A tryptophan in a surface loop is the landmark of this site on a bacterial aldose 1-epimerase, offering a broad aromatic face to a helical minibinder of 91 residues. Every structure and binding effect described here was computed, and however believable, none was measured.

Target sequence: MVKSRTFGRLPDGTEVQAHTLANPAMELEVITYGGIVTRLLVPDRSGRREDVVLGFNQLEPYLAGHPYFGCITGRVAGRITAGVFELEGHRFALAVNNGPNHLHGGWAGLDKKNWRAEVPADSEVPELRLQLTSPDGEEGYPGTLRVEVIYRLLPPATWEIDYRATTDRPTLVNLTQHAYFHLGGEGSGTVENHRLEIHADNFMPTDGDLTLLGVPESVDGKPDDVRVSRRLGDILPSLLHQHGNLYATRPATGLRRVAKLSEPESGRNMEVWTDEPAIQFYAGSFLDGSLTGKSGHPYRRHAGLCLECQRYPMPGGPEGFGSPLVLPGGGYRQKTQYRFSAD

Starting binder: MKESLKKKIEKINEEVDKESEGLPPELVKYIKVTLAYNIALKEFVEEDISEEEKEELKKELSKILKKFQRKYPNNHNPKFNYLMRFFIKKI

This is the structural model for those sequences.
């Protein structure tokens, strides 16, 4: 079941639509601006559905500025060092928007576009197709990029995201979903009582400007080691990097589980399944209470967390993190699933 | 700094001053330094300025950014965001 309504209007008068995907277990609201997930209802152990993602009830706060709540992020999620990269001997300058670096597609990335939405007739599951074309030169990126992101609700309680892109010239693509999760309910407090497990032996450290250092480190012996389930409150004060970690997940062919998040009070679990080689964990450490969410509560430090499946944001990165390089004829594909259950 | 780069930066700074009425001075300064760095980066990839000139602007940007981020850790100013998007397309 997919229901549609007007969510608001951009300053140029363009309408922003909201599309609500629903099955017997769960509900997902997506707006065409940024492909943003504004609401995700998931049942607890008693079957009671609550909203588990940070966001807003109205368009205006999304336009005013926020830390990528629920966005499709691209062309390249993550930081490109110094805003420069090289392909086939040619250098490209990208817009620098985060200290000395290019972050999340620049000043007007894919999270700030109004995507064209299509709801397929007679789909076997609730499905929303989001499409856009990013023209050659947009934010400094070479090549015209055609992007499709498909949201699906798979039974019983799986949110699937299928990403596809094609280009007419060599370019970079690294798409992700930047949702902030709180499995106890949006606005209900910090994520300290969540337990996190990420199946990764290595992560990529950063310097003081959040620039990726390019040499992976082992998680072994570090507070950042979440290869077995850890309570976040026991590790968050000791994490080496406040912006979180880009982890290299263990290699595999195809879709596999790379992480699990659980919240014991509600009983909600979320497994992250992906065919991507890396996952960015971020525990909301930069949330400062200046933004008030859907439940009327300010989003303070650790009010939600991100698990963003992706690749290394630059070509020529270390083994195990993948590459954002996309060539004509080859295309880009990612599949990621957030699979929910309750104990 | 090359004279042609200086002229481009001075021109954009004048335009920013005309459009930034009502913004805190720190945000206006952050806009200007960010745009100057992005102009320099385009000149660098076109081989019009040296690596040294790029690094000088990067150091200035880093200092201003750190001061700005400490004072305004989550910038939600709609006029700031609009002006950055407007000027980044123009340069």
């Amino acid at each position: 079941m997919v229901k549609s309504r007007t969510f608001g209007r951009l300053p140029d008068g363009t309408e922003v639509q909201a599309h609500t995907l629903a099955n017997p277990a769960m509900e997902l609201e997506v707006i065409t601006y940024g492909g943003i997930v504004t609401r995700l209802l998931v049942p607890d152990r008693s079957g009671r559905r609550e909203d588990v993602v940070l966001g807003f009830n109205q368009l205006e706060p999304y336009l005013a500025g926020h830390p990528y709540f629920g966005c499709i992020t691209g062309r390249v999620a993550g930081r490109i060092t110094a805003g420069v990269f090289e392909l086939e001997g040619h250098r490209f300058a990208l817009a620098v928007n985060n200290g000395p670096n290019h972050l999340h597609g620049g000043w007007a990335g894919l999270d700030k576009k109004n995507w064209r939405a299509e709801v397929p007739a007679d789909s076997e599951v609730p499905e929303l197709r989001l499409q856009l074309t990013s023209p050659d030169g947009e934010e400094g990126y070479p090549g015209t990029l055609r992007v499709e992101v498909i949201y699906r609700l798979l039974p019983p309680a799986t949110w699937e995201i299928d990403y596809r892109a094609t280009t007419d010239r060599p370019t970079l693509v690294n798409l992700t979903q930047h949702a902030y999760f709180h499995l106890g309910g949006e606005g209900s407090g910090t994520v300290e009582n969540h337990r996190l497990e990420i199946h990764a032996d290595n992560f990529m450290p950063t310097d003081g400007d959040l620039t990726l250092l390019g040499v992976p480190e082992s998680v072994d012996g570090k507070p950042d080691d979440v290869r077995v389930s850890r309570r976040l409150g026991d590790i968050l004060p000791s994490l080496l990097h406040q912006h979180g970690n880009l982890y290299a997940t263990r290699p595999a062919t195809g879709l596999r589980r790379v992480a699990k998040l659980s919240e014991p009070e509600s009983g909600r679990n979320m497994e992250v399944w992906t065919d991507e080689p890396a996952i960015q964990f971020y525990a909301g450490s930069f949330l400062d209470g200046s933004l008030t969410g859907k439940s009327g509560h300010p989003y303070r430090r650790h009010a939600g967390l991100c698990l963003e499946c992706q690749r290394y944001p630059m070509p020529g990165g270390p083994e195990g993190f993948g590459s954002p390089l996309v060539l004509p004829g080859g295309g880009y594909r990612q599949k990621t699933q957030y699979r929910f259950s309750a104990d | 700094m090359k004279e042609s780069l200086k002229k481009k930066i001075e021109k954009i700074n004048e335009e920013v001053d005309k459009e930034s009425e009502g913004l805190p001075p720190e945000l206006v300064k952050y806009i200007k330094v960010t745009l100057a760095y992005n102009i320099a980066l385009k000149e660098f990839v076109e081989e019009d300025i040296s690596e040294e000139e790029k690094e000088e602007l990067k150091k200035e940007l880093s200092k201003i950014l750190k001061k700005f981020q400490r004072k305004y850790p989550n910038n939600h100013n709609p006029k700031f965001n609009y002006l950055m998007r407007f000027f980044i397309k123009k340069i």

The binder began with helix 4 against that tryptophan, the target's Trp107. Helix 2 lay along the target's Val84, Arg91 and Val96, and helix 3 met its Gly99 and Pro100.

The first variant combined F80M and R85D in helix 4, where Phe80 and Arg85 both rested on the target's Trp107. Predicted binding went down sharply. Met80 only grazed the tryptophan, while Asp85 left it and sat near the target's Glu139. Poorer ring coverage and repulsion between acids may both have contributed.

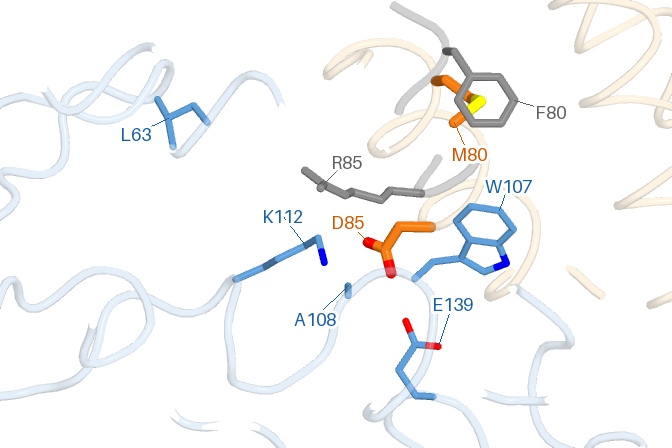
R85D and F80M near the target's Trp107, Lys112 and Glu139, with old side chains gray, new ones orange and target residues blue. Dashes in these pictures mark polar contacts in a single prediction; some don't hold up in repeat predictions, and the text doesn't count them.

Next came L65R and H76M. Leu65, in helix 3, touched the target's Gly99, while the loop residue His76 hydrogen-bonded to its Ser290 and Gly65 backbone. Carrying both, the binder was predicted to bind better, and it became the running best. Arg65 kept Gly99 and hydrogen-bonded to the target's Asn98, whereas Met76 merely brushed its Ala64. Arginine's reach and polar tip plausibly suited this loop despite the target's nearby Arg79, though neither replacement was tested alone.

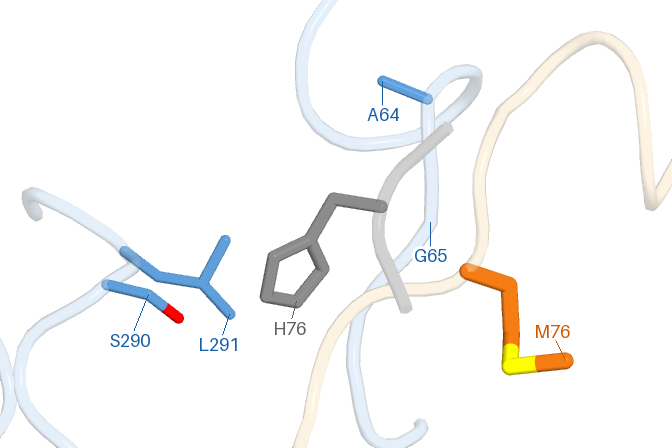
H76M beside the target's Ala64, Gly65, Ser290 and Leu291.

N81Y and M84L altered helix 4, where Asn81 skimmed the target's Ala64 and Met84 lay against its Trp107. The computed result was a large loss of binding. Tyr81 found no lasting partner, Leu84 still met Trp107, and the binder's Arg65 lost its bond to Asn98. The local contacts hardly explained so steep a drop.

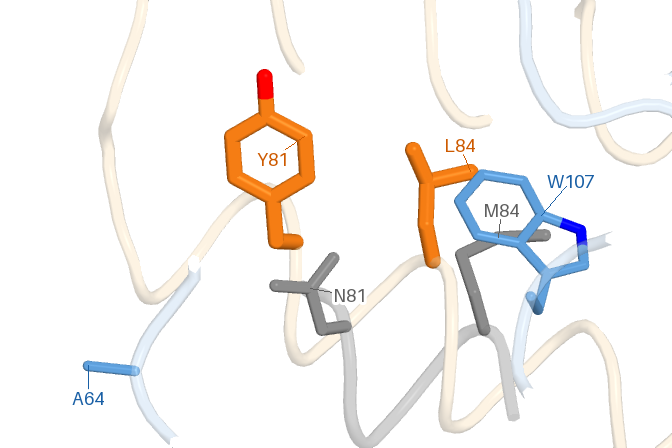
M84L and N81Y with the target's Ala64 and Trp107.

Y37L was paired with R65M. Tyr37, in helix 2, lay on the target's Val96 and hydrogen-bonded to its Ala82 backbone, while Arg65 bonded to its Asn98. With these introduced, predicted affinity fell steeply. Leu37 lost steady contact, and Met65 lay along the Asn98 loop without a hydrogen bond. Greasy side chains probably could not stand in for those polar tips.

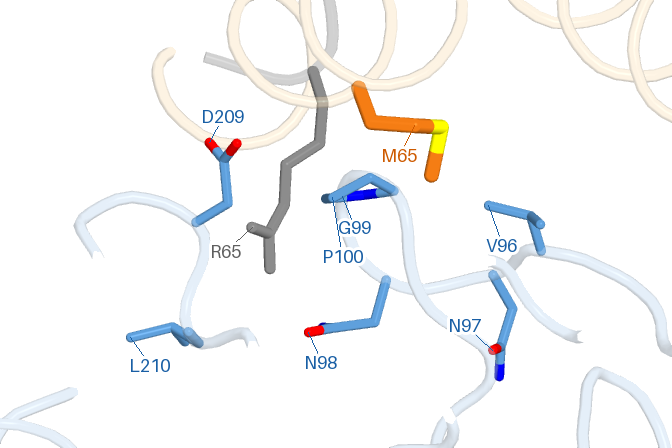
R65M along the target's Asn97, Asn98 and Gly99.

K58I and P73R replaced a helix 3 lysine resting on the target's Ala82 and Pro100, and a loop proline grazing its Asp288. Modelled binding stayed about level, and the running best was kept. The binder shifted, Ile58 came away, and Arg73 hydrogen-bonded to the target's Asn98 and Gly208. These gains perhaps offset contacts lost along helix 2.

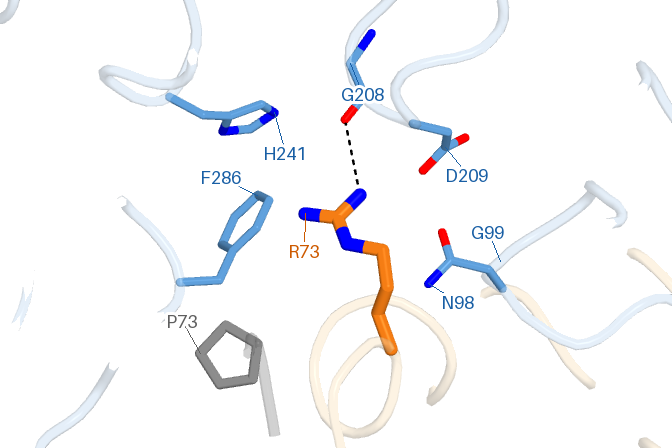
P73R near the target's Asn98 and Gly208, with the old binder laid onto the new pose.

F80Y and R85Y returned to helix 4. Both old residues touched the target's Trp107, and Arg85 also hydrogen-bonded to its backbone and lay against Lys112. This binder was predicted to bind less well than the running best. Tyr80 scarcely reached the tryptophan, and Tyr85 settled on the target's Ala108, suggesting that extra aromatic character was no substitute for the original fit.

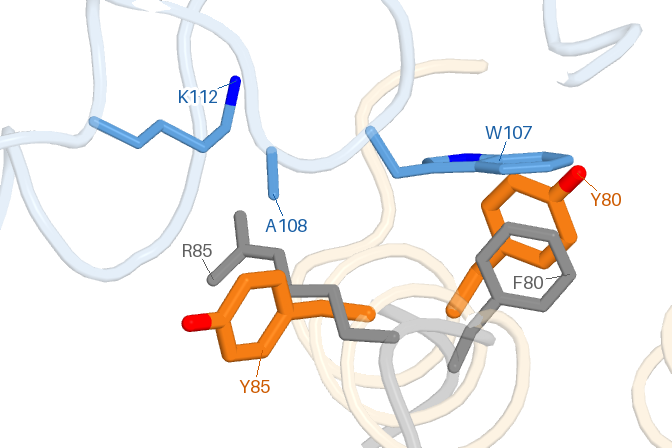
R85Y and F80Y near the target's Trp107, Ala108 and Lys112.

Another variant joined F80Y to R85K, changing the same neighbors of the target's Trp107 while keeping the positive charge. The prediction was a loss of binding. Both new residues touched the tryptophan, but Lys85 lacked arginine's backbone hydrogen bond. Charge alone may not have sufficed, although the hydroxyl on Tyr80 could also have been responsible.

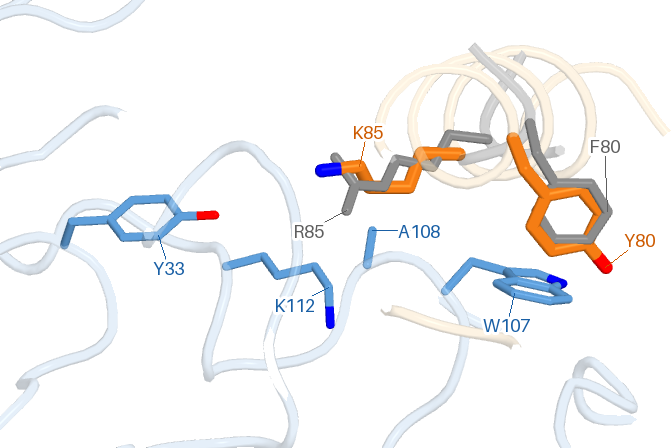
R85K and F80Y with the target's Trp107, Ala108 and Lys112.

F44E accompanied R85Y. Phe44, in helix 2, covered the target's Val84 and Arg91, and Arg85 bonded to its Trp107 backbone. With both replaced, computed affinity dropped greatly. No reliable arrangement of the complex emerged, so contacts could not be read. Weakening both the helix 2 and helix 4 footholds was a plausible cause.

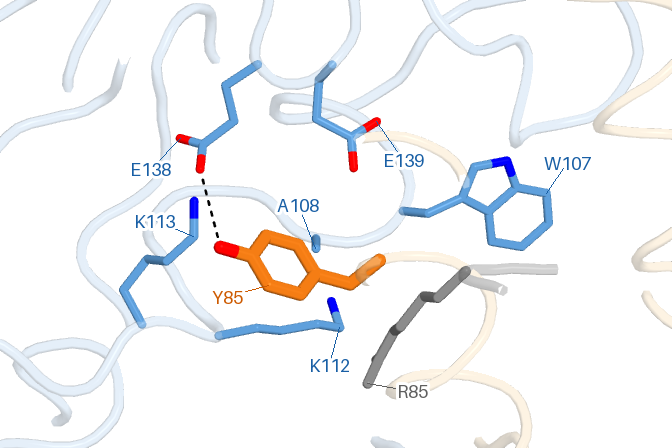
R85Y with the target's Trp107, Lys112 and Glu139.

F44K and N74D removed the ring lying on the target's Val84 and Arg91, along with a loop amide that hydrogen-bonded to its Asp288 and Phe286 backbone. Predicted binding went down. Lys44 held no steady contact, and Asp74 bonded to the target's Asn98 instead. Each replacement put a like charge where a target charge had been the partner, which probably discouraged the old contacts.

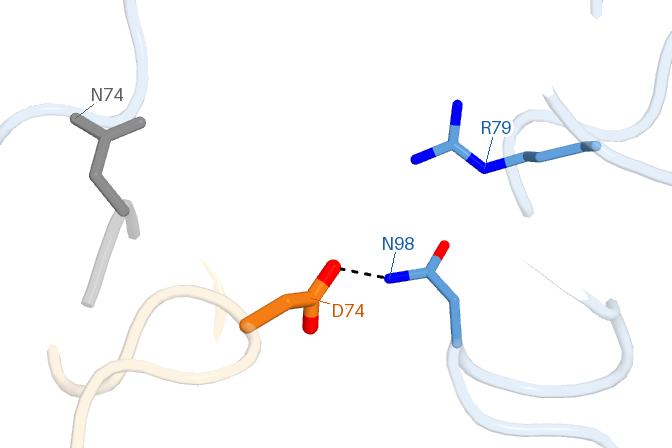
N74D near the target's Arg79 and Asn98, with the old binder laid onto the new pose.

L61I was tried with F80Y. Leu61, in helix 3, nestled against the target's Gly99 and Pro100, and Phe80 against its Trp107. The resulting binder was much impaired in modelled binding. Tyr80 kept its contact, but Ile61 hardly reached Gly99, and the binder's neighboring Ser62 lost a hydrogen bond to the target's Asp209. Branching close to the backbone may have fitted this loop poorly, though F80Y could have shared the blame.

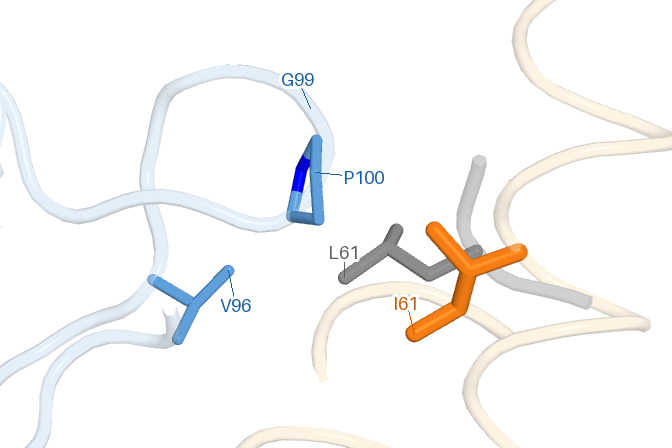
L61I beside the target's Val96, Gly99 and Pro100.

V45M and R65Q changed a helix 2 valine seated on the target's Arg91, Phe92 and Ala93, and the arginine bonded to its Asn98. The computed verdict was weaker binding. Met45 moved toward the target's Val84, leaving Phe92 and Ala93, while Gln65 retained only Gly99. Methionine was perhaps too long for its seat, and glutamine too short to bond.

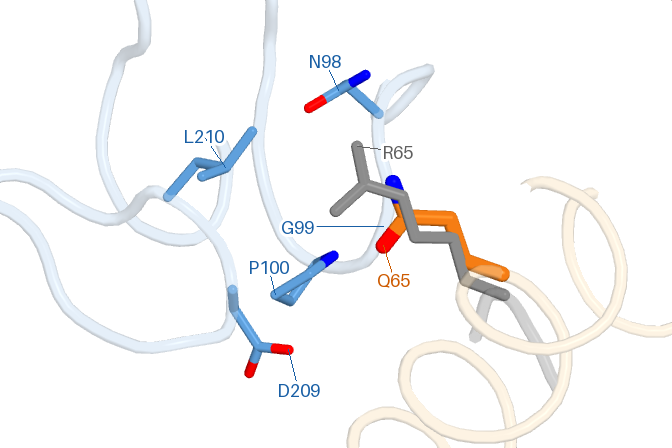
R65Q near the target's Asn98, Gly99 and Pro100.

F44I and P73S exchanged the ring over the target's Val84 and Arg91 and the proline at the fringe of its Asp288. With these in place, predicted affinity fell. Ser73 hydrogen-bonded to the target's Asn98 and Gly99, but Ile44 lost steady contact, hinting that hydrophobicity without a broad face was insufficient there.

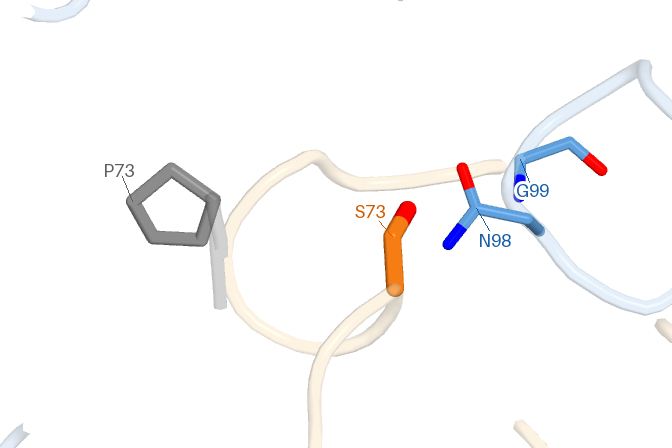
P73S beside the target's Asn98 and Gly99, with the old binder laid onto the new pose.

F44W came with P78K. Phe44 lay across the target's Val84 and Arg91, while Pro78, in helix 4, only brushed its Ala64. Predicted binding went up sharply, and this variant became the running best. Trp44 kept the same partners and a backbone hydrogen bond to Arg91, the binder's Leu41 regained the target's Ala93, and Lys78 made no lasting contact. The larger ring may have covered valine and arginine more fully, but an indirect benefit from P78K could not be excluded.

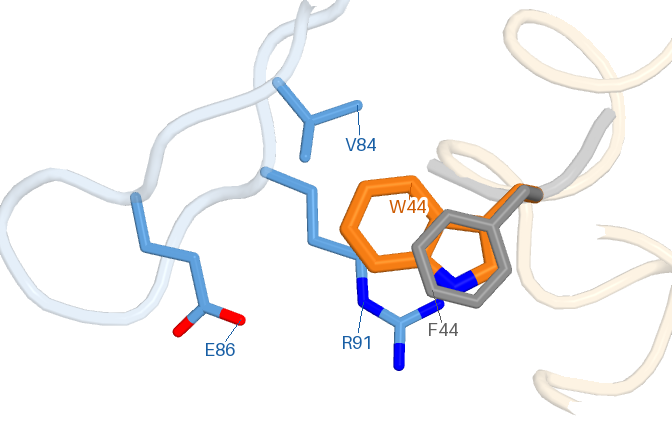
F44W with the target's Val84, Glu86 and Arg91.

Y37F and Q69N trimmed Tyr37, which hydrogen-bonded to the target's Ala82 backbone, and Gln69 of helix 3, which grazed its Phe286. Relative to the running best, this binder was expected to bind more weakly. Phe37 lay on the target's Val96 and Pro100 but left Ala82, and Asn69 had no steady partner. The missing hydroxyl seemed the likelier cause.

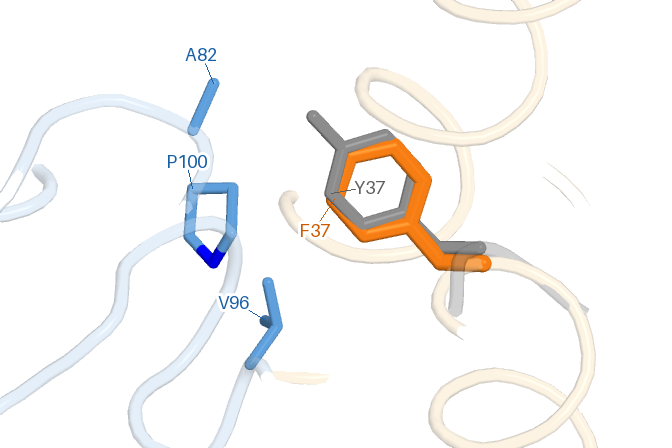
Y37F among the target's Ala82, Val96 and Pro100.

Y37F was also combined with M76Q, replacing that same partner of the target's Ala82 and a methionine that now rested on its Gly65 and Leu291. The prediction was a loss of binding. Gln76 kept Leu291 and hydrogen-bonded to the target's Ser290, while Phe37 again left Ala82. The repetition strengthened the case for the tyrosine hydroxyl without proving it.

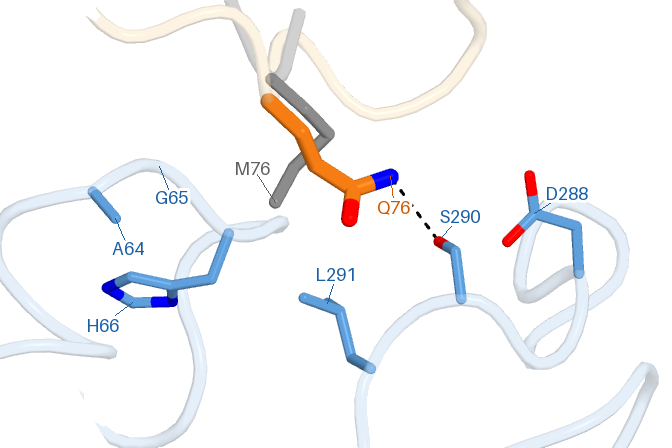
M76Q near the target's Gly65, Ser290 and Leu291.

V45W and R85I replaced the valine on the target's Arg91, Phe92 and Ala93, and the arginine bonded to its Trp107 backbone. With them introduced, modelled affinity fell heavily. The complex could not be placed reliably, so any explanation was tentative. Tryptophan may have overfilled the valine's space, and isoleucine had no side-chain hydrogen bond to offer.

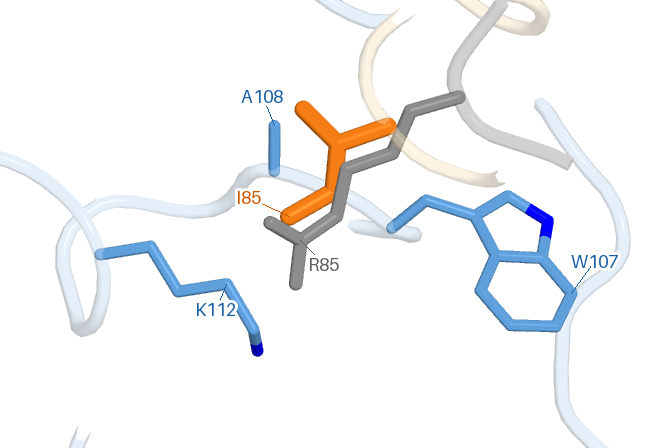
R85I with the target's Trp107, Ala108 and Lys112.

The best design overall carried L65R, H76M, F44W and P78K, and was predicted to bind far better than the start, with a confidently modelled interface.

Final binder: MKESLKKKIEKINEEVDKESEGLPPELVKYIKVTLAYNIALKEWVEEDISEEEKEELKKELSKIRKKFQRKYPNNMNKKFNYLMRFFIKKI

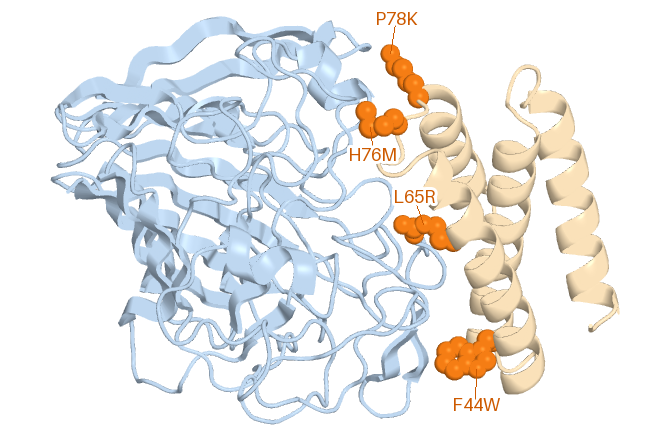
The final complex, with the target pale blue, the binder pale orange and side chains differing from the start as orange spheres.

Since replacements always came in pairs, individual preferences remained inferences. On helix 2, the predictions favored a large aromatic residue at 44 over the target's Val84 and Arg91, a compact valine at 45, and tyrosine at 37 to bond with the target's Ala82 backbone. On helix 3, they favored leucine at 61 against the target's Gly99 and Pro100, and arginine at 65 reaching its Asn98. In the following loop, the best design kept Asn74 bonded to the target's Asp288 and placed Met76 on its Leu291. Around the target's Trp107, they favored the binder's Phe80 and Met84, with Arg85 bonding to the backbone. They disfavored charged or aliphatic residues at 44, extra bulk at 45, losing the hydroxyl at 37, and every substitute tried for Phe80 or either arginine.